Target, ribonuclease P protein component 1 (possibly a single domain of it): MITPQNILRHELTGLDVRVEQAQNQYLNGISGLVVRETRHMVFVKTGTGVKKVAKKGVIFRFTLPSGKRVDVTGAVLDMAPEKRINMRIKR

Starting nanobody (VHH), 123 residues: QVQLVESGGGLVQAGGSLRLSCAASGATVSDLSMTWFRQAPGKEREFVAAVHIFVDITTYLPSVKGRFTISRDNAKNTVYLQMSSLKPEDTAVYYCGGNNYPGIVTVDLYDYWGQGTQVTVSS

In silico complex, binder last:
């Protein structure tokens, strides 16, 4: 079960997401379903197509299956998904 | 018992500078994600700047980017917010918050808060 406490160690594919804040202001408000994640990018299926969003410089709002919304800085996600899932996080 | 104590607020003219401090006791600031929020009268608490554990990455509210700098001094167990080119819209109570969730900036997930320090920027 994905939670705010474990989201950094979870695959992002399948989560609802919204770009809450981006240095590139044209990315603000992009929302939809995460369909792919790479080392540096999150791909979001929107009503108008799949958008490629760089992880750095972005704050994402994910909506978890529980309905809980979590704001996550993309900079901490900016690594290969398999590496991030295995990352040691203290306590 | 973890305590966060903000200081350094005050009244300043537009264009001026202030440095806010958030001194921690009962916890080590390098073990926490540390965030500055601010709250103007009648508004919700707003994210301003964060420094995160695991990575030396800072994130800023776009309207303060280039004017504010967040930093840590681990020897003093203190987090700073250097504010420059201040504008009247920066007027608010500034709060320091801490959590154990690297990269998370959701207000409701902060375990530790200070009492706040008032910053007033006059025209």
């Amino acid at each position: 079960m994905i939670t705010p406490q474990n989201i950094l160690r979870h695959e992002l594919t399948g989560l609802d997401v919204r770009v809450e804040q981006a240095q590139n202001q044209y990315l603000n408000g992009i929302s939809g379903l995460v369909v792919r994640e790479t080392r540096h990018m999150v791909f979001v299926k929107t009503g108008t197509g799949v958008k490629k969003v760089a992880k750095k410089g972005v704050i994402f709002r994910f909506t978890l299956p529980s309905g809980k919304r979590v704001d996550v800085t993309g900079a901490v996600l900016d690594m290969a998904p398999e590496k991030r899932i295995n990352m040691r996080i203290k306590r | 018992q973890v305590q966060l104590v903000e200081s350094g607020g005050g009244l300043v003219q537009a264009g001026g500078s202030l440095r806010l401090s958030c001194a921690a006791s009962g916890a080590t600031v390098s073990d926490l994600s540390m965030t500055w929020f601010r709250q103007a009268p009648g508004k919700e608490r707003e994210f301003v700047a964060a420094v995160h554990i695991f990575v030396d990455i800072t994130t800023y509210l776009p309207s303060v980017k280039g004017r504010f700098t967040i930093s840590r001094d681990n020897a003093k167990n203190t987090v700073y917010l250097q504010m420059s080119s201040l504008k009247p819209e920066d007027t608010a109570v500034y709060y320091c918050g801490g959590n154990n969730y690297p990269g998370i900036v959701t207000v409701d997930l902060y375990d530790y808060w200070g009492q706040g320090t008032q910053v007033t920027v006059s025209s």

The site centres on the target strand from K68 to T73, with further strand residues Q21, I59 and R61 and the helical A75 and V76. Loops supply P4, Q5, I7 and L8 near the N-terminus, Q23, and R88 to K90 near the C-terminus. Numbering is sequential along each chain and follows no antibody scheme.

All structures and changes in binding described here are computed, and none has been checked by measurement. Each step mutates the template, meaning the best design so far, and is compared with it. The first template is the starting nanobody, which cannot be placed reliably on the target.

## Step 1: position 54

F54→G removes an aromatic side chain from the binder's CDR2. No target partner can be assigned to F54. The mutation is predicted to be neutral, and the template stays. The variant also lacks a settled position, so removing this bulk is not enough by itself to define an interface.

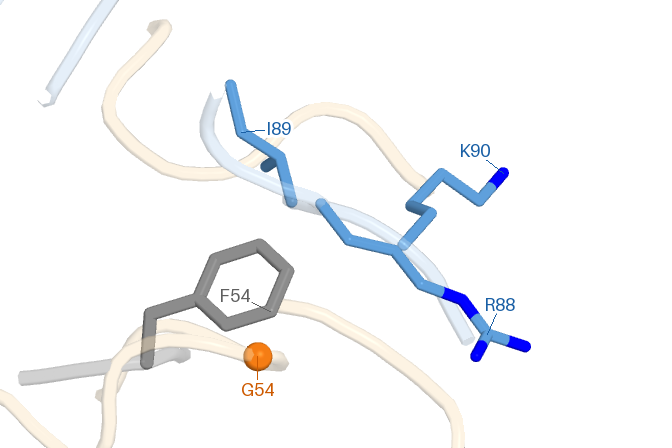
F54→G beside target R88, I89 and K90, with the old side chain in gray, the new one in orange and target residues in blue. Dashes in these pictures mark polar contacts in a single prediction; only those that persist from model to model count as bonds in the text.

## Step 2: position 101

Y101→N puts a small polar amide in place of a CDR3 ring with no established contacts. The predicted effect is negligible, and the mutation is not kept. Docking remains uncertain, so this says little about what the position prefers.

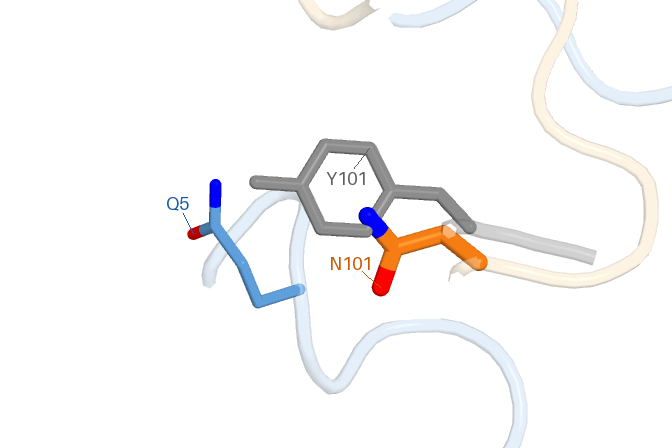
Y101→N with target Q5.

## Step 3: position 102

P102→M exchanges a rigid CDR3 proline, whose partners are unknown, for a flexible hydrophobic residue. The variant is about level by the score, and the template is unchanged. No dependable contacts emerge for the methionine.

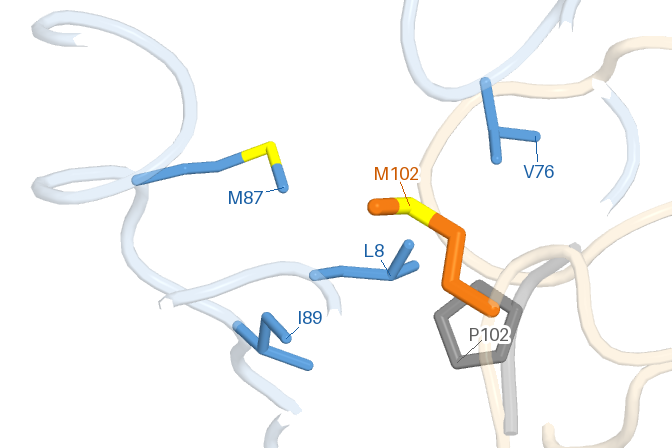
P102→M with target L8, V76, M87 and I89.

## Step 4: position 31

D31→E lengthens an acidic CDR1 side chain that has no assigned partner. The mutation is predicted to be tolerated but brings no gain, and D31 stays. The same charge with a longer reach leaves the placement unresolved.

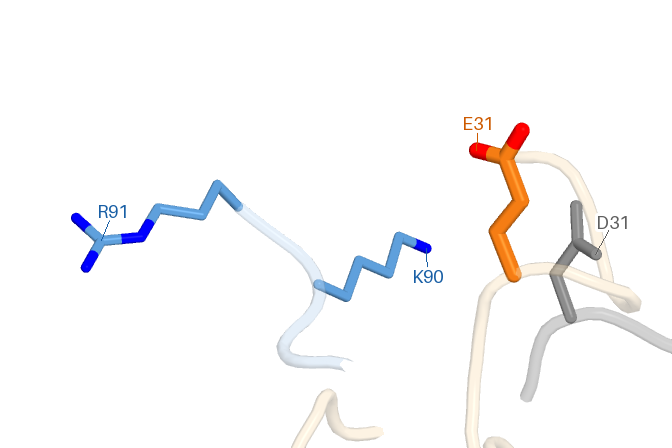
D31→E with target K90 and R91.

## Step 5: positions 54, 59 and 103

F54→Y/T59→V/G103→P adds one hydroxyl to CDR2, removes another and stiffens CDR3. None of the old residues has known contacts. The variant is expected to be a weaker binder and is discarded. It has no reliable placement either, and the loss cannot be traced to any one mutation.

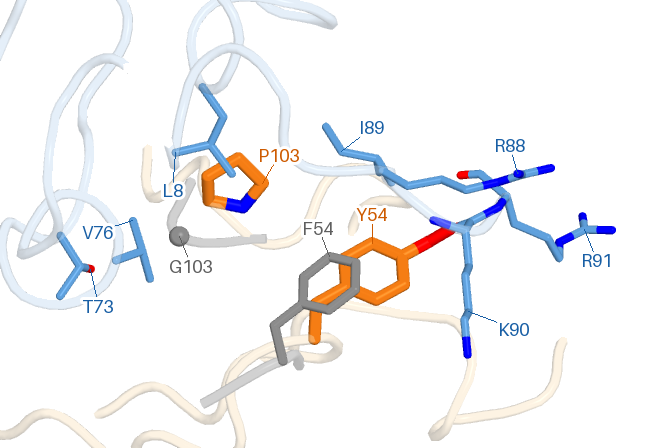
F54→Y and G103→P with target L8, T73, V76 and R88 to R91.

## Step 6: positions 52, 54 and 101

H52→Y/F54→G/Y101→F enlarges one CDR2 ring, deletes another and takes the hydroxyl off a CDR3 ring. Again, the old residues have no defined partners. The modelled interface improves, and this variant becomes the template.

The nanobody now has a definite position. Y52 rests against target T73, F101 lies on target Q5, and G54 just grazes target K90. Since F54→G did nothing alone, at least one of the other mutations is probably needed, but this step does not separate them.

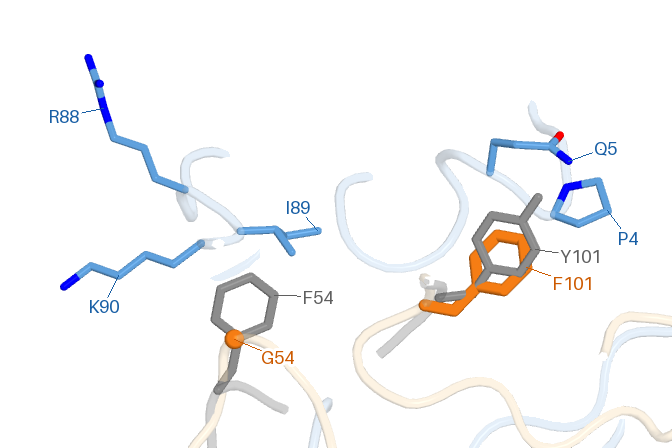
Y101→F and F54→G with target P4, Q5, R88, I89 and K90.

## Step 7: position 104

I104→V shortens a CDR3 side chain that touches target P4 and V70. The variant is inferior by the score, so I104 stays. The placement becomes uncertain again. Isoleucine's extra carbon may be needed to reach both of these nonpolar partners.

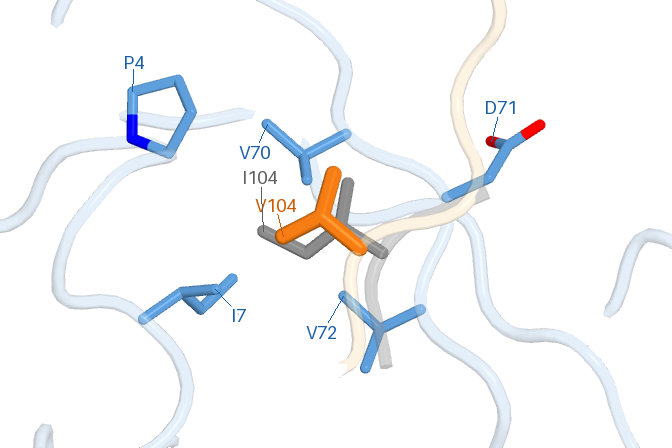
I104→V with target P4, I7, V70, D71 and V72.

## Step 8: position 57

I57→L moves the branch point of a CDR2 side chain that leans on target A75 and V76. The predicted effect is negative, and the mutation is dropped. L57 has no contacts that can be trusted. The two residues are equal in size and similarly hydrophobic, so shape probably matters against this helix.

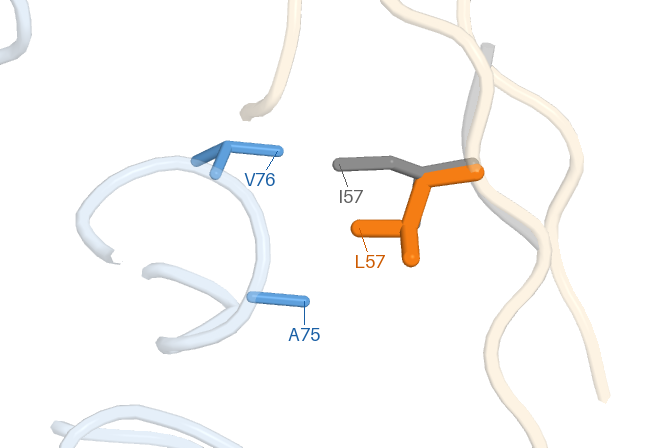
I57→L with target A75 and V76, the variant being laid onto the template's pose.

## Step 9: position 52

Y52→T replaces the CDR2 ring lying against target T73 with a short side chain that still bears a hydroxyl. A weaker binder is expected, and Y52 is retained. The complex is no longer well defined. Threonine presumably offers neither the surface nor the reach of tyrosine.

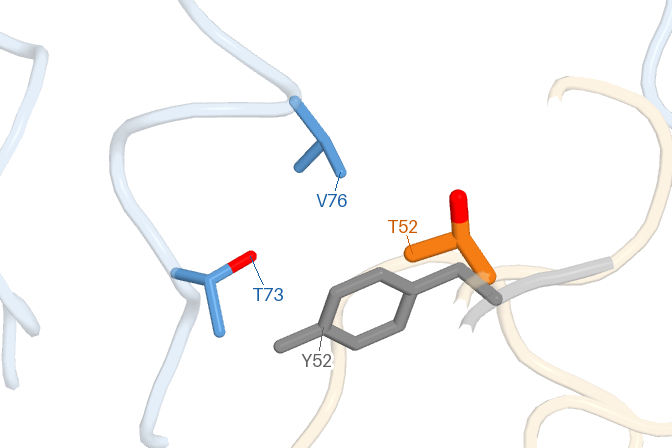
Y52→T with target T73 and V76.

## Step 10: positions 52, 104 and 106

Y52→F/I104→F/T106→V removes two hydroxyls and adds a ring. In the template, Y52 meets target T73, I104 meets target P4 and V70, and T106 hydrogen-bonds to the backbone of target D71. The modelled interface deteriorates sharply, and the variant is set aside.

No stable placement survives. Valine has no side-chain group for hydrogen bonding, and phenylalanine may crowd position 104, but neither effect can be separated from the change at 52.

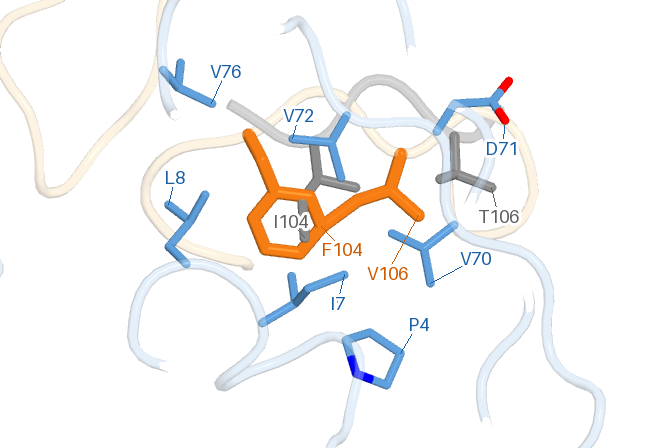
I104→F and T106→V with target P4, I7, L8, V70, D71, V72 and V76.

## Step 11: position 103

G103→P alters a CDR3 glycine whose backbone hydrogen-bonds to the backbone of target T73. The mutation is predicted to be damaging and is not kept. The docking loses its definition. Proline restricts the backbone and has no amide hydrogen to donate, and either feature could disturb the pairing. It may also have contributed to the loss in step 5.

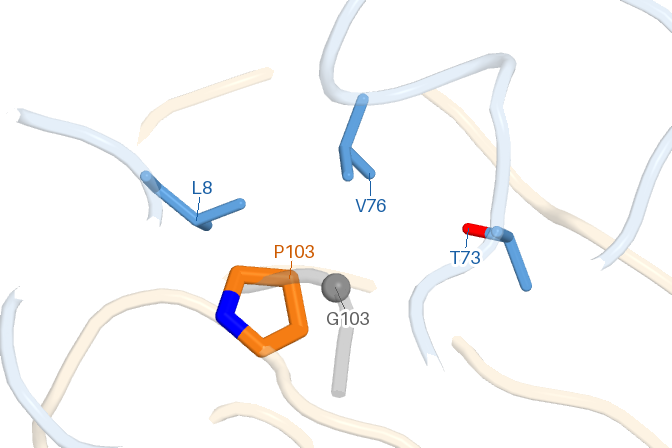
G103→P with target L8, T73 and V76.

## Step 12: position 103

G103→T gives the same glycine, paired with target T73, a branched side chain. This variant is inferior by the score, and glycine stays. Its position on the target is again unclear. Threonine retains the amide hydrogen, so the problem shared with proline is more likely a lack of room or a backbone shape that favors glycine.

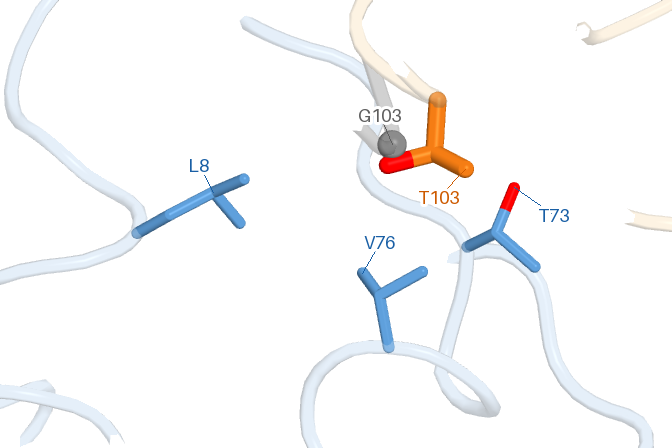
G103→T with target L8, T73 and V76.

## Step 13: position 53

I53→R puts a long, positively charged side chain in CDR2, where isoleucine only brushes target K90 and R91. The mutation is predicted to be advantageous and joins the template.

R53 hydrogen-bonds to the backbone of K90 and R91 and lies along R91. Both target residues are themselves basic, so the gain probably comes from arginine reaching their backbone oxygens, which isoleucine's side chain cannot bond to.

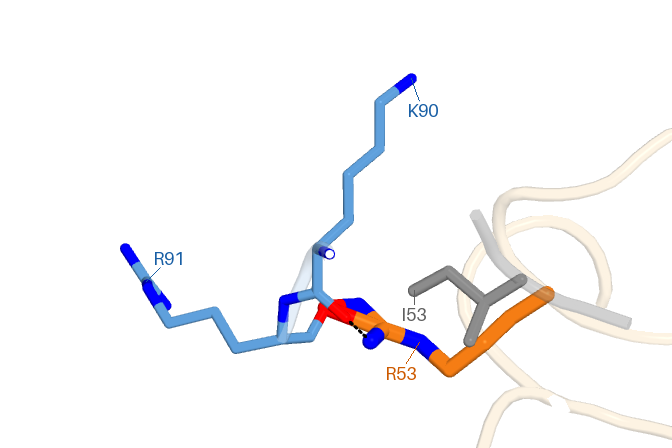
I53→R with target K90 and R91.

## Step 14: position 101

F101→M swaps the CDR3 ring resting on target Q5 for a flexible chain. The modelled interface deteriorates, so F101 remains.

The nanobody still docks: M101 touches target P4 and Q5, and binder T59 gains contact with target T73. However, binder L61, P102 and I104 lose their contacts with target Q21, L8 and P4, respectively. In this docked arrangement, the rigid ring may help hold the loop in place. A local gain in contact can come with losses elsewhere.

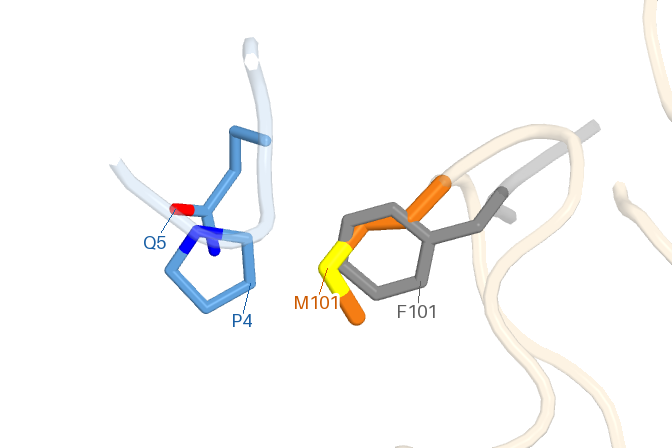
F101→M with target P4 and Q5.

## Step 15: position 52

Y52→H restores the starting residue in place of the tyrosine against target T73. The predicted effect is strongly negative, and the template keeps Y52. The reliable placement disappears.

This reversal isolates one mutation from step 6 and shows that the template depends on it. Histidine is aromatic and threonine has a hydroxyl, yet neither substitutes, which suggests that tyrosine's full length matters.

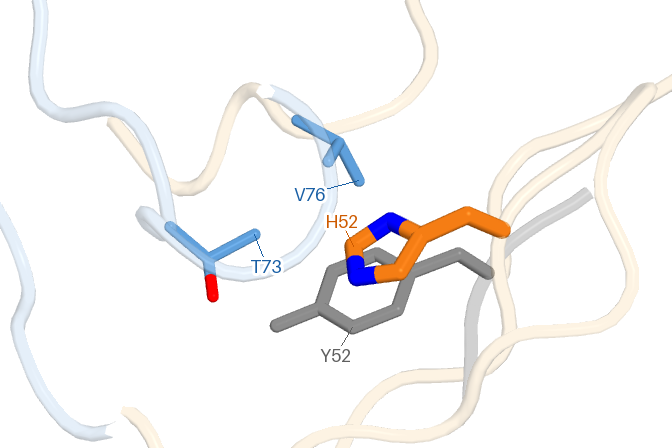
Y52→H with target T73 and V76.

## Step 16: positions 52, 53 and 103

Y52→F/R53→I/G103→I makes three positions more hydrophobic. Y52 and G103 both engage target T73, while R53 bonds to the backbone of target K90 and R91. The variant is expected to be a much weaker binder and is not adopted.

It cannot be docked with confidence. Undoing step 13 and adding bulk at 103 are both plausible causes. Y52→F is never tested alone, so the cost of losing its hydroxyl remains unknown.

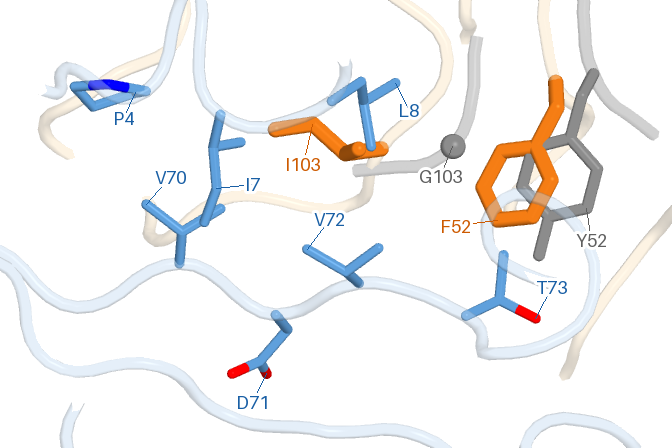
G103→I and Y52→F with target P4, I7, L8 and V70 to T73.

## Step 17: position 109

L109→G removes a CDR3 side chain that touches target P4 and K68. The variant is far superior by the score and becomes the template.

G109 makes no lasting contact with the target, but the interface shifts around it. Framework residue F47 gains a hydrogen bond from its backbone to target Q21 and settles against target T73. Y52 trades its packing against T73 for a hydrogen bond. Meanwhile, R53 loses its bond to the K90 backbone, and binder L61 leaves Q21. Less bulk or a freer backbone may let the nanobody seat better, although the contacts alone do not explain so large a gain.

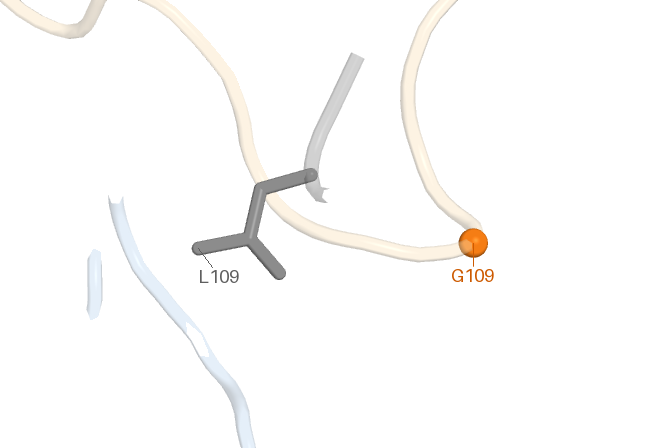
L109→G, with the leucine-bearing binder laid onto the variant's pose and no target residue near enough to be drawn.

## The resulting design

The best design overall carries H52→Y/I53→R/F54→G/Y101→F/L109→G: QVQLVESGGGLVQAGGSLRLSCAASGATVSDLSMTWFRQAPGKEREFVAAVYRGVDITTYLPSVKGRFTISRDNAKNTVYLQMSSLKPEDTAVYYCGGNNFPGIVTVDGYDYWGQGTQVTVSS

It is far superior to the start by the score, and its interface is modelled with confidence.

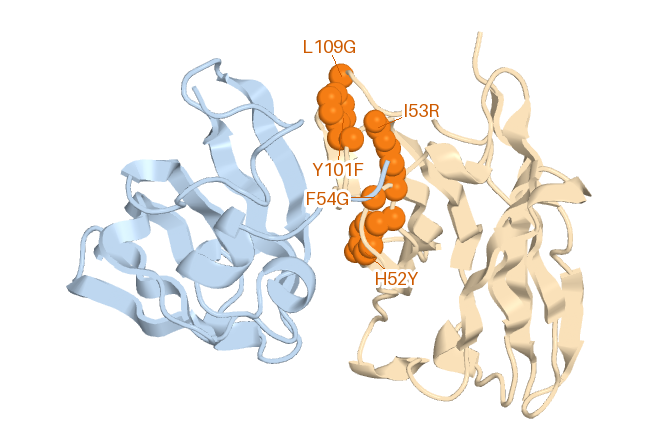
The whole final complex, with the target in pale blue, the binder in pale orange and side chains that differ from the start as orange spheres.

## What the target wants

The predictions favor a CDR3 that pairs with the target's central strand. Binder V105 and T106 form backbone-to-backbone hydrogen bonds with D71, and D108 does so with R69. Nonpolar side chains surround this pairing: binder I104 meets V70, V107 meets P4 and V70, F101 meets P4 and Q5, and P102 meets Q5 and I89. Y110 covers target K68.

CDR2 and the framework supply the rest. Binder Y52 hydrogen-bonds to T73 and joins I57 against V76, while G54 pairs with the K90 backbone. Binder F47 and T59 rest on T73, F47 also engages target Q21 and I59, and P62 touches Q23.

The best-supported choices are tyrosine at 52, isoleucine at 57 and 104, phenylalanine over methionine at 101, and glycine at 103 and 109. Arginine is favored over isoleucine at 53, although its advantage is seen before the last shift, and it has no steady contact in the final model. The predictions argue against shorter side chains at 52 or 104, proline or added bulk at 103, and leucine at 57 or 109, even though leucine at 109 touches the target.